Mutating a nanobody against a Catenovulum phosphoribosyltransferase domain

The target was a phosphoribosyltransferase domain-containing protein from Catenovulum.

Target sequence: MSSSKLVISWDEFHLHTRQLASQLKSIENITGIVAVTRGGIIPTGIITSELNIRLIDTVCVSSYDKNNQQAEINLLKYPNHDGDGWLFIEDLVDSGNTIRFLKQHFPKAIFACVYAKPNGVCQTDYFVEKVKQDSWIQLPWEI

Starting nanobody, numbered sequentially along the chain: DVQLQASGGGSVQAGGSLRLSCVASQNTVVFHMMGWYRQVPGSQRERVALINPFMSAAAGSVEGRFTISRDNAKNSIYLQMNNLKPEDSAVYYCRARTGKLYWGQGTQVTVSS

In silico complex, binder last:
């Protein structure tokens, strides 16, 4: 039985997220950062501090991992812009469907994730670590 | 002020290979995210491969067949496309980002069965 639980410690997560922030420092003219809730909240806190960016917003979407079909993603709260100058942060991109949906509303946004699985990796613009698709990833704030 | 020149498209039989090249006009592109996109008529562009200074990846739909690579000395990225299928037929574009997005001109890939 292939078991693929990957436990990420706070120290590892902090290191990887600072590495992501280091990549993102090369991006010119960032106006603000959007956390893709909920997983994006904690990495955003680290990244905004590393980039010294004070304008922080959130985008709230519902999950939809039912029949592997894109059933419905609800945009519960969203900024009023096309994403130009905005950096959107997730902790992990799995299928990439959330980012694909957000790109329709924010076509000029930059997307960054700390971790990426193969099926979703081409939806993000930046990532630090690629992990196996069948991994069960436990982030340090999860029980 | 960044210019991208994509080349290497053409016609090939199914099962064949092509190598696309994208040359950037300035050094700053090699420090930023680059990728290859493709578009068929009536669809949006989709990214099939990306590369950053630390890692590279190909989309799941072309995993194992397409490989992106970078040659910093030539300010270039490449897309090696193996075992091509008719559904890979599309216009292929390279893209670079330094804060602003820069697109290359498209290069047509046609795979006949």
């Amino acid at each position: 039985m292939s078991s693929s639980k990957l436990v990420i410690s706070w120290d590892e997560f902090h290191l990887h997220t600072r590495q992501l922030a280091s990549q993102l420092k090369s991006i010119e003219n960032i106006t603000g950062i959007v956390a893709v809730t909920r997983g994006g909240i904690i990495p955003t806190g680290i990244i905004t501090s590393e980039l010294n960016i004070r304008l922080i917003d959130t985008v709230c979407v519902s999950s939809y991992d039912k029949n592997n079909q894109q059933a419905e993603i609800n945009l519960l709260k969203y900024p009023n812009h096309d994403g130009d100058g905005w950096l959107f942060i997730e902790d992990l991109v799995d299928s990439g469907n959330t980012i694909r949906f957000l790109k329709q509303h924010f076509p000029k946004a930059i997307f960054a994730c700390v971790y990426a699985k193969p099926n979703g990796v081409c939806q993000t613009d930046y990532f630090v670590e690629k992990v196996k698709q069948d991994s069960w990833i436990q982030l340090p704030w999860e029980i | 002020d960044v210019q991208l020149q994509a080349s290497g498209g053409g016609s090939v039989q199914a099962g064949g290979s092509l190598r696309l090249s994208c040359v950037a006009s300035q050094n700053t592109v090699v420090f930023h995210m680059m990728g290859w996109y493709r578009q068929v008529p009536g669809s949006q562009r989709e990214r099939v491969a990306l590369i950053n200074p630390f890692m590279s990846a190909a989309a799941g739909s072309v995993e194992g067949r397409f490989t992106i690579s970078r040659d910093n000395a030539k300010n270039s990225i490449y897309l090696q496309m193996n075992n091509l299928k008719p559904e890979d037929s599309a216009v292929y574009y390279c893209r670079a980002r330094t804060g602003k997005l820069y697109w290359g001109q498209g290069t047509q890939v046609t795979v006949s069965s």

All structures and binding effects described here were computed, not measured.

1. With the starting nanobody as the template, Leu50Ser + Arg97Tyr sharply lowered predicted affinity. In CDR2, Leu50 had rested against the target's Val121, Cys122 and Phe127. In CDR3, Arg97 had hydrogen-bonded to the target backbone at Lys108 and Ala109 and touched Ile110. The variant could not be placed reliably, and either mutation might have been responsible.

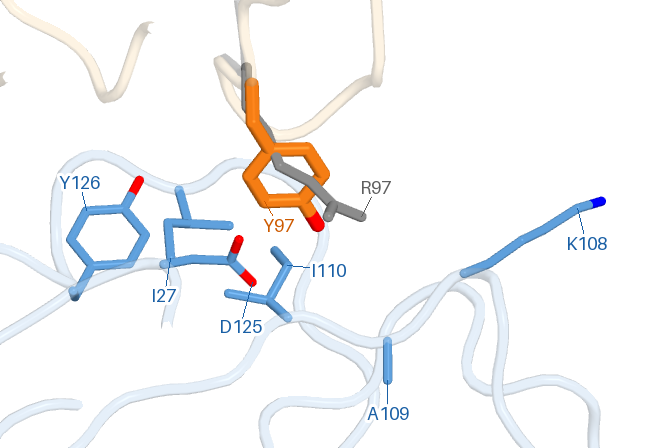
Arg97Tyr laid onto the template's pose near target Lys108, Ala109 and Ile110, with the old side chain gray, the new one orange and the target blue. Throughout, dashed lines are the polar contacts of just the one model drawn; the text counts only contacts that most of the models share.

2. Following Phe54Gln, predicted binding was greatly reduced. This CDR2 ring had lain against Gln23 on a target helix. With glutamine, no dependable pose emerged, suggesting that a flexible polar side chain could not replace the ring's broad surface.

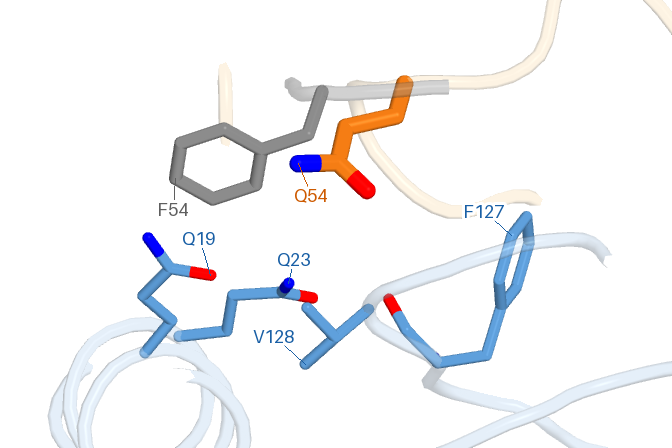
Phe54Gln with target Gln19, Gln23, Phe127 and Val128.

3. Leu50Gln + Ser56Trp + Ala57Ser came back with much lower predicted affinity. In CDR2, Leu50 and Ala57 had both touched the target's Val121, while Ser56 had no consistent partner. Putting polar groups against this hydrophobic patch may have hurt, but so might the bulky tryptophan, and the pose was too uncertain to tell.

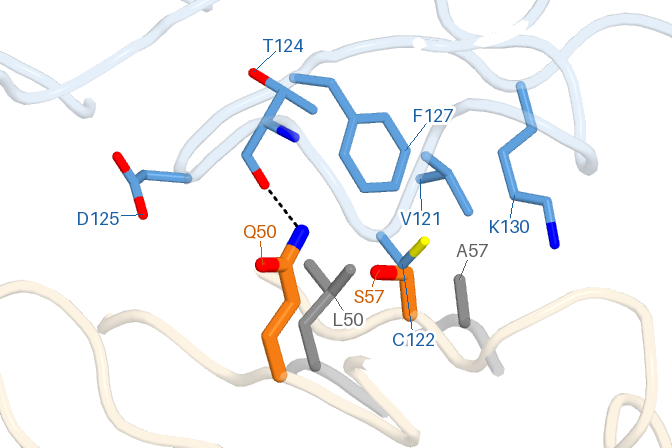
Leu50Gln and Ala57Ser near target Val121, Cys122 and Phe127.

4. There was reason to expect that Ala59Val made binding much weaker. The alanine, in CDR2, had sat against Cys122 on a target helix. Adding just two methyl groups left the binder without a convincing pose, which hinted at a close fit with little room for a branched side chain.

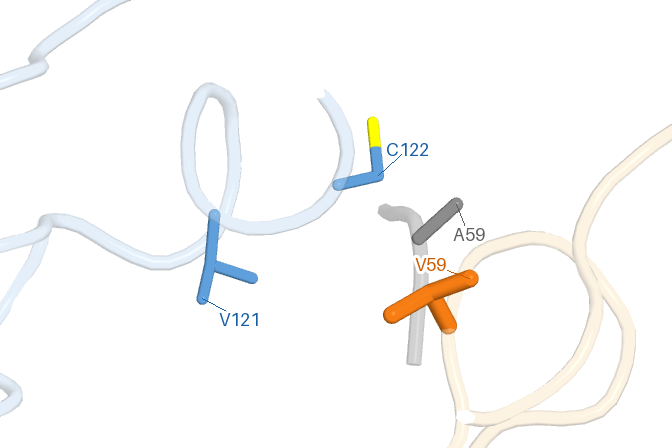
Ala59Val beside target Val121 and Cys122.

5. Leu101Trp amounted to a large predicted improvement. The CDR3 leucine had made no lasting contact, whereas tryptophan lay against the target's Lys108 and hydrogen-bonded to its backbone. An indole offers both a flat face and an NH donor, which probably suited this loop. The binder's Leu50 also gained contact with target Asp125. This variant became the template.

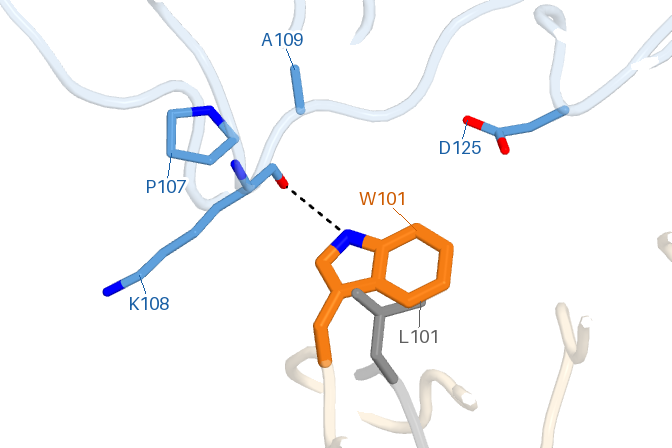
Leu101Trp with target Pro107, Lys108, Ala109 and Asp125.

6. Once Ala59Thr + Arg97Ser + Trp101Asp was introduced, the nanobody became a far weaker binder in the model. It lost the indole that met target Lys108, shortened the side chain that reached Ile110, and again put a branched residue where alanine had met Cys122. Each was a plausible cost, and no trustworthy pose was found.

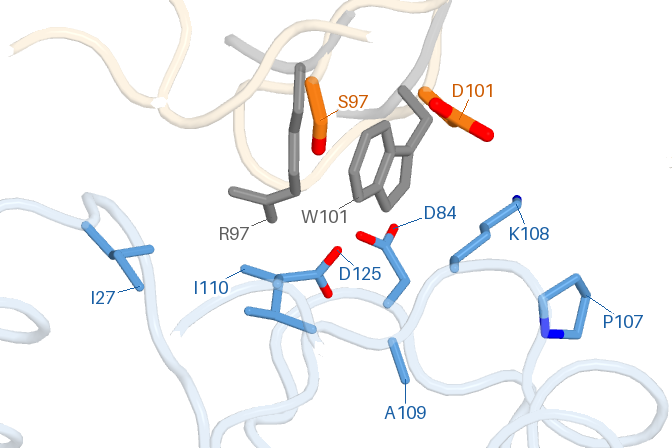
Arg97Ser and Trp101Asp laid onto the template's pose near target Lys108 and Ile110.

7. Relative to the template, Arg97Tyr + Trp101Phe lowered predicted affinity. Tyr97 kept the contact with target Ile110 and added Ile27, while Phe101 touched Lys108 and Ile110. The binder's His32 and Arg47 gained contacts too. Phenylalanine, however, could not make the indole's hydrogen bond to the Lys108 backbone. That loss, or the loss of arginine's charge, may have outweighed the extra packing.

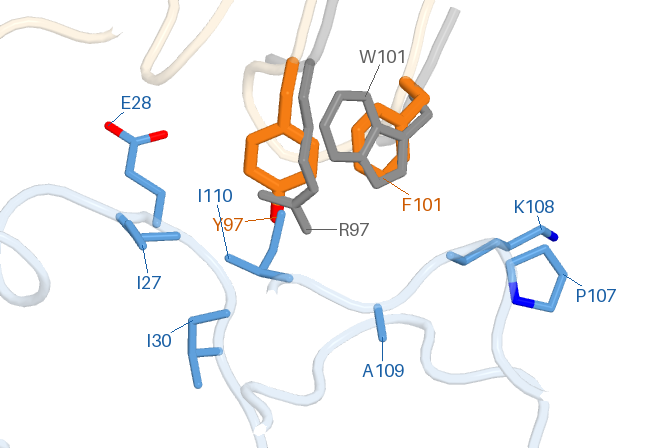
Arg97Tyr and Trp101Phe near target Ile27, Lys108 and Ile110.

8. After Leu50Arg + Asn52Pro, computed binding fell steeply. Leu50 had touched target Cys122 and Asp125, and its CDR2 neighbor Asn52 had hydrogen-bonded to the Asp125 backbone and leaned on Tyr126. Proline cannot donate a hydrogen bond, and arginine brought a long, charged chain to a leucine-sized site. Either could explain why no reliable pose remained.

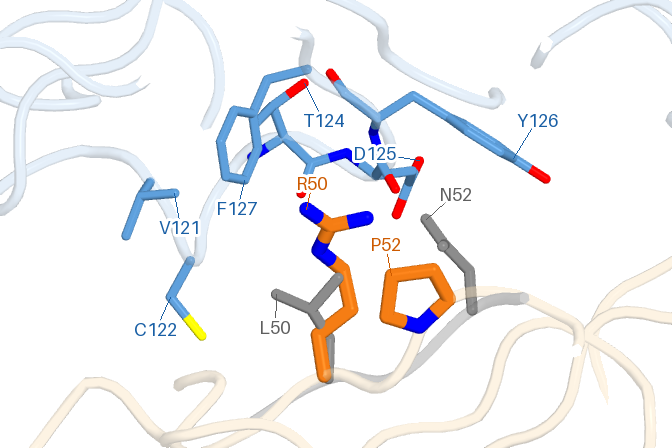
Leu50Arg and Asn52Pro laid onto the template's pose near target Cys122, Asp125 and Tyr126.

9. For Met33Tyr + Ala59Tyr, the affinity prediction was far down. In CDR1, Tyr33 gained a hydrogen bond to target Asp125 but gave up methionine's contact with Tyr126. Tyr59 reached Val121 as well as Cys122, and CDR3 formed bonds to target Glu28 and Asn29. However, the binder's Leu50, Phe54 and Ala57 lost their contacts with Cys122, Tyr126 and Val121, respectively, as though the larger rings had pushed CDR2 out of place.

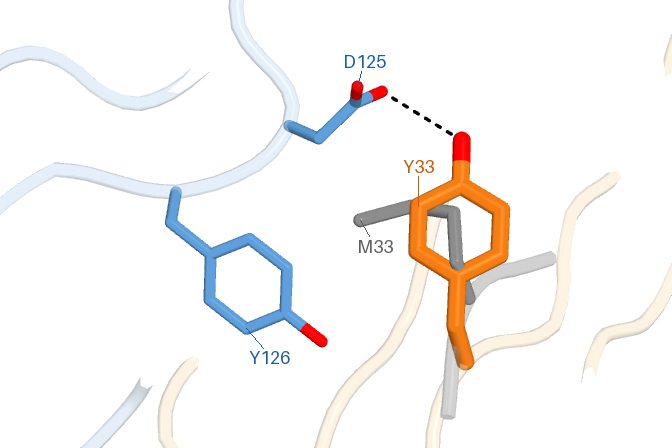
Met33Tyr with target Asp125 and Tyr126.

10. Arg95Lys was expected to make binding neither stronger nor weaker. The CDR3 arginine had hydrogen-bonded to the backbone of target Pro107, while lysine kept the charge but found no steady partner. That bond therefore seemed dispensable, at least with a positive residue in place. The template kept Arg95.

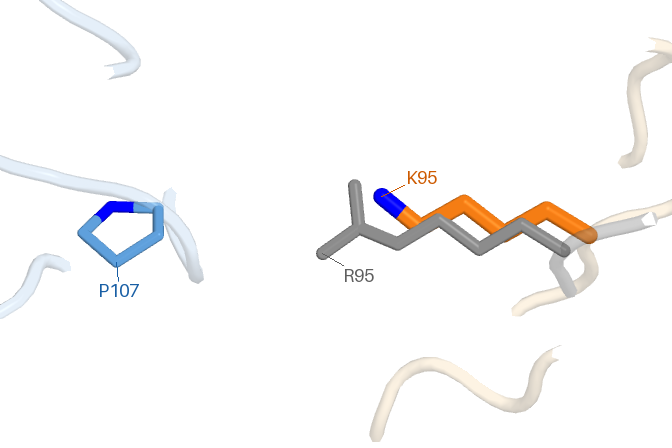
Arg95Lys near target Pro107.

11. The predicted verdict on Met33Val + Phe54Ser + Ala59Trp was a major setback. Val33 kept target Tyr126 but lost Asp125, and Ser54 kept Gln23 but lost Tyr126. Trp59 covered Val121 and Cys122, while the binder's Leu50 lost Cys122 and Ala57 lost Val121. This echoed the Tyr59 variant and again suggested crowding, although the two smaller side chains may also have contributed.

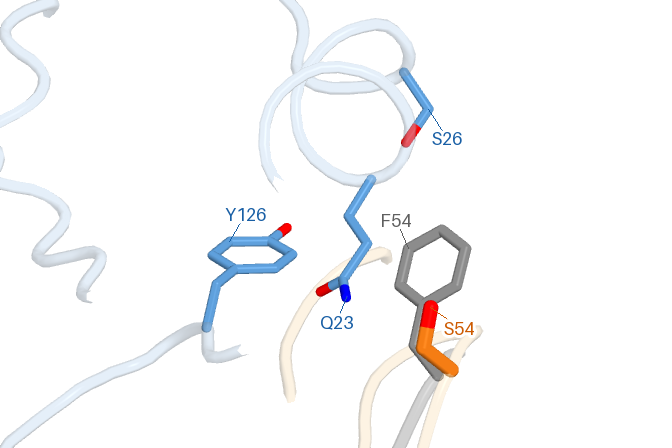
Phe54Ser with target Gln23, Ser26 and Tyr126.

12. With Met33Tyr + Leu50Tyr in place, the nanobody was modelled as a weaker binder. Tyr50 retained leucine's contacts and added hydrogen bonds to the target backbone at Val121 and Thr124. Tyr33 touched Asp125 but again missed Tyr126. That missing contact may have mattered, but the contacts alone did not clearly explain the decline.

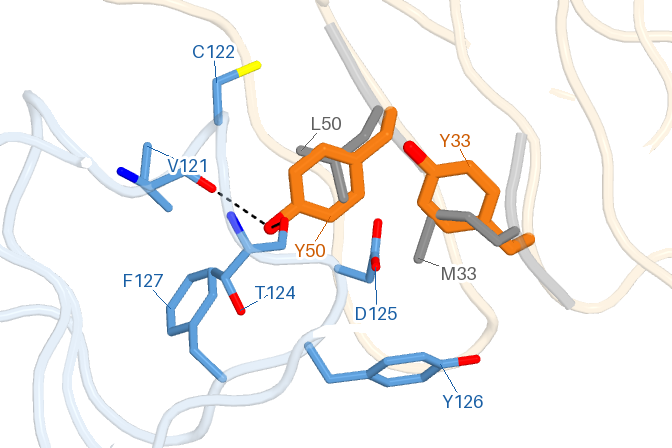
Leu50Tyr and Met33Tyr near target Val121, Thr124, Asp125 and Tyr126.

13. Against the template, Val30Thr + Thr98Lys + Gly99Arg raised predicted affinity. None of the original residues had engaged the target steadily, and Thr30 in CDR1 still did not. In CDR3, Lys98 grazed target Glu28, while Arg99 lay against Glu28 and Asn29 and bonded to Asn29 through its own backbone. Framework Arg47 also gained a bond to the target's Gln123 backbone. Positive charge near Glu28 or the new hydrogen bonds could have helped, and all three mutations entered the template together.

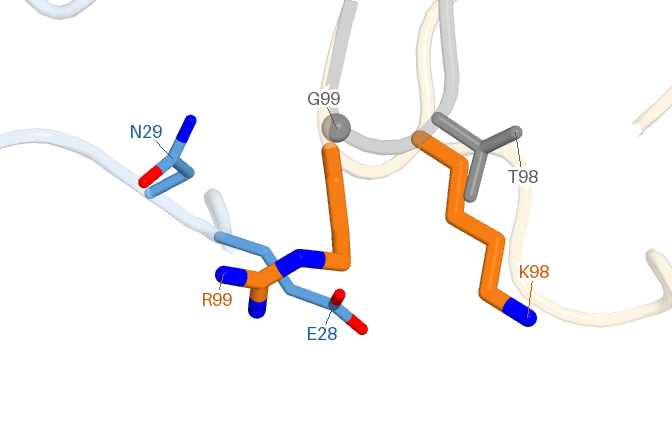
Gly99Arg and Thr98Lys beside target Glu28 and Asn29.

14. Following Thr30Asn + Arg95Ser + Arg99Asn, predicted binding was much reduced. None of the new residues held a contact, so the links from Arg95 to target Pro107 and from Arg99 to Glu28 and Asn29 disappeared. The binder's His32, Arg47 and Arg97 also lost contacts, while Ala57 and Gly60 gained some with target Phe127 and Pro118. Removing two positive charges may have let the binder shift.

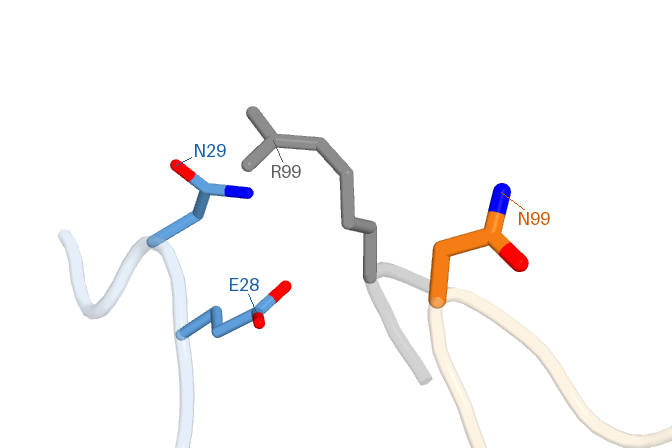
Arg99Asn near target Glu28 and Asn29.

15. His32Ser + Met55Asn registered a rise in predicted affinity. In CDR1, Ser32 gave up histidine's contacts with target Ser26, kept Ile27 and made a backbone hydrogen bond to Tyr126. In CDR2, Asn55 touched target Phe127 as methionine had, and also bonded to its backbone. The binder's Leu50 lost contact with Asp125. Short polar residues seemed to suit the edge of this target loop, though their separate effects were unknown. Both joined the template.

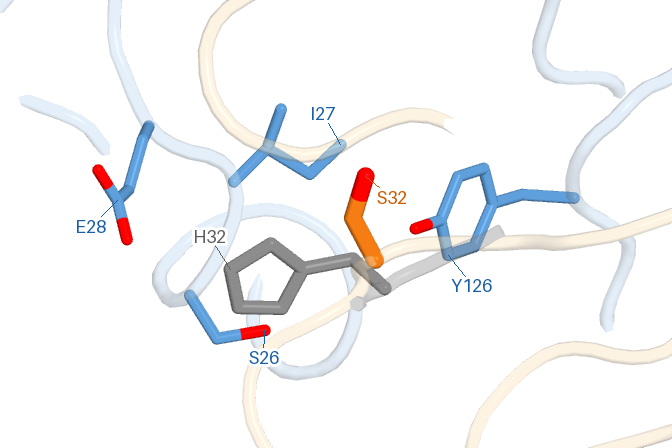
His32Ser with target Ser26, Ile27, Glu28 and Tyr126.

16. The model gave reason to expect about the same binding from Arg99Ser. Serine lost the packing against target Glu28 and Asn29 but preserved the backbone hydrogen bond to Asn29. The main chain at this position thus appeared more important than the arginine's length or charge. The template kept Arg99.

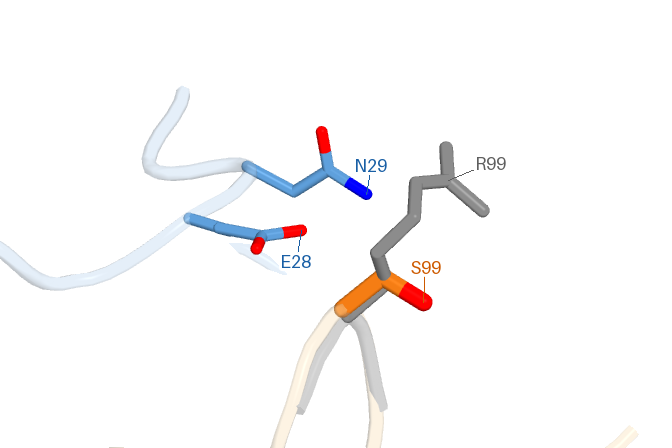
Arg99Ser beside target Glu28 and Asn29.

17. Leu50Phe + Arg97Asp + Arg99Lys added up to a predicted setback. Phe50 extended its reach from target Cys122 to Asp125 and Phe127. Asp97 lost arginine's contact with Ile110 and its bond to the Glu28 backbone, and Lys99 only brushed Glu28 and Asn29. The binder's Ser32 lost its contacts, and Arg47 lost its bond to Gln123. A negative charge near Glu28 was one plausible cause, though it was not tested alone.

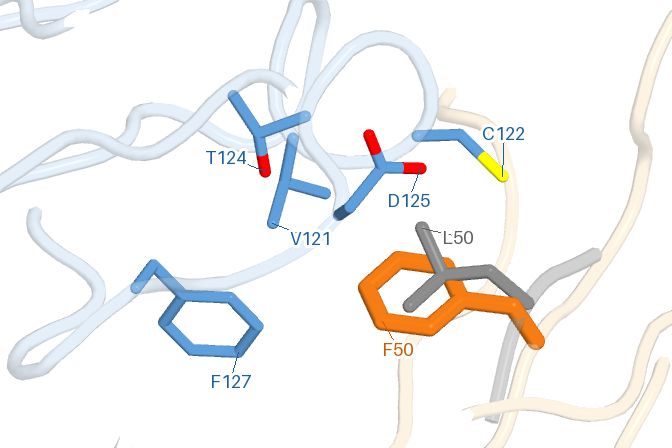
Leu50Phe near target Cys122, Asp125 and Phe127.

The best design overall was variant 15, carrying Val30Thr + His32Ser + Met55Asn + Thr98Lys + Gly99Arg + Leu101Trp. It was predicted to bind far better than the starting nanobody, with a confidently modelled interface.

Final sequence: DVQLQASGGGSVQAGGSLRLSCVASQNTVTFSMMGWYRQVPGSQRERVALINPFNSAAAGSVEGRFTISRDNAKNSIYLQMNNLKPEDSAVYYCRARKRKWYWGQGTQVTVSS

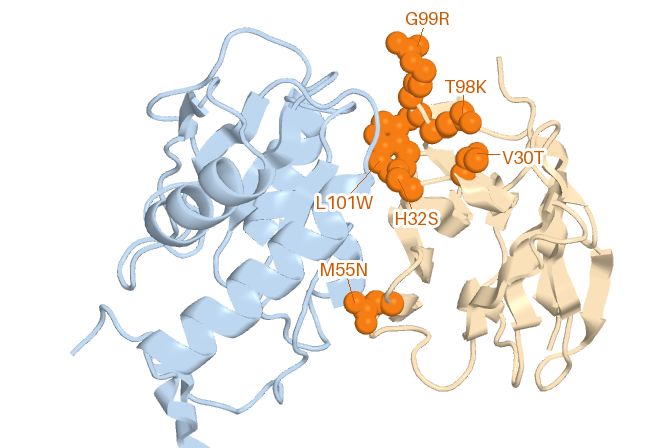
The final complex, with the target pale blue, the binder pale orange and the side chains that differ from the start as orange spheres.

The predictions favored a binder that fitted closely along the target's Val121 to Phe127 stretch and hydrogen-bonded to its backbone. Framework Arg47 bonded to that backbone and formed a salt bridge with target Asp125, while Glu46 paired with target Arg100, although neither was mutated. The binder's Ser32, Asn52 and Asn55 supplied more hydrogen bonds. Met33, Leu50, Phe54, Ala57 and Ala59 provided the packing, with the clearest evidence for keeping a ring at 54 and a very small side chain at 59.

In CDR3, the predictions favored tryptophan at 101 against target Lys108, the only mutation shown to help on its own. They also favored keeping Arg97, which spanned target Glu28 and Ile110, and a backbone at 99 positioned to meet Asn29. Lysine at 95 and serine at 99 were tolerated.

The changes to avoid, by these predictions, were enlarging Ala59 and making Phe54 polar. Every replacement of Met33, Leu50 or Arg97 also fared worse, though always alongside other mutations. Several variants gained contacts yet lost predicted affinity, so added bulk looked most promising where it reached new target surface without disturbing the existing fit.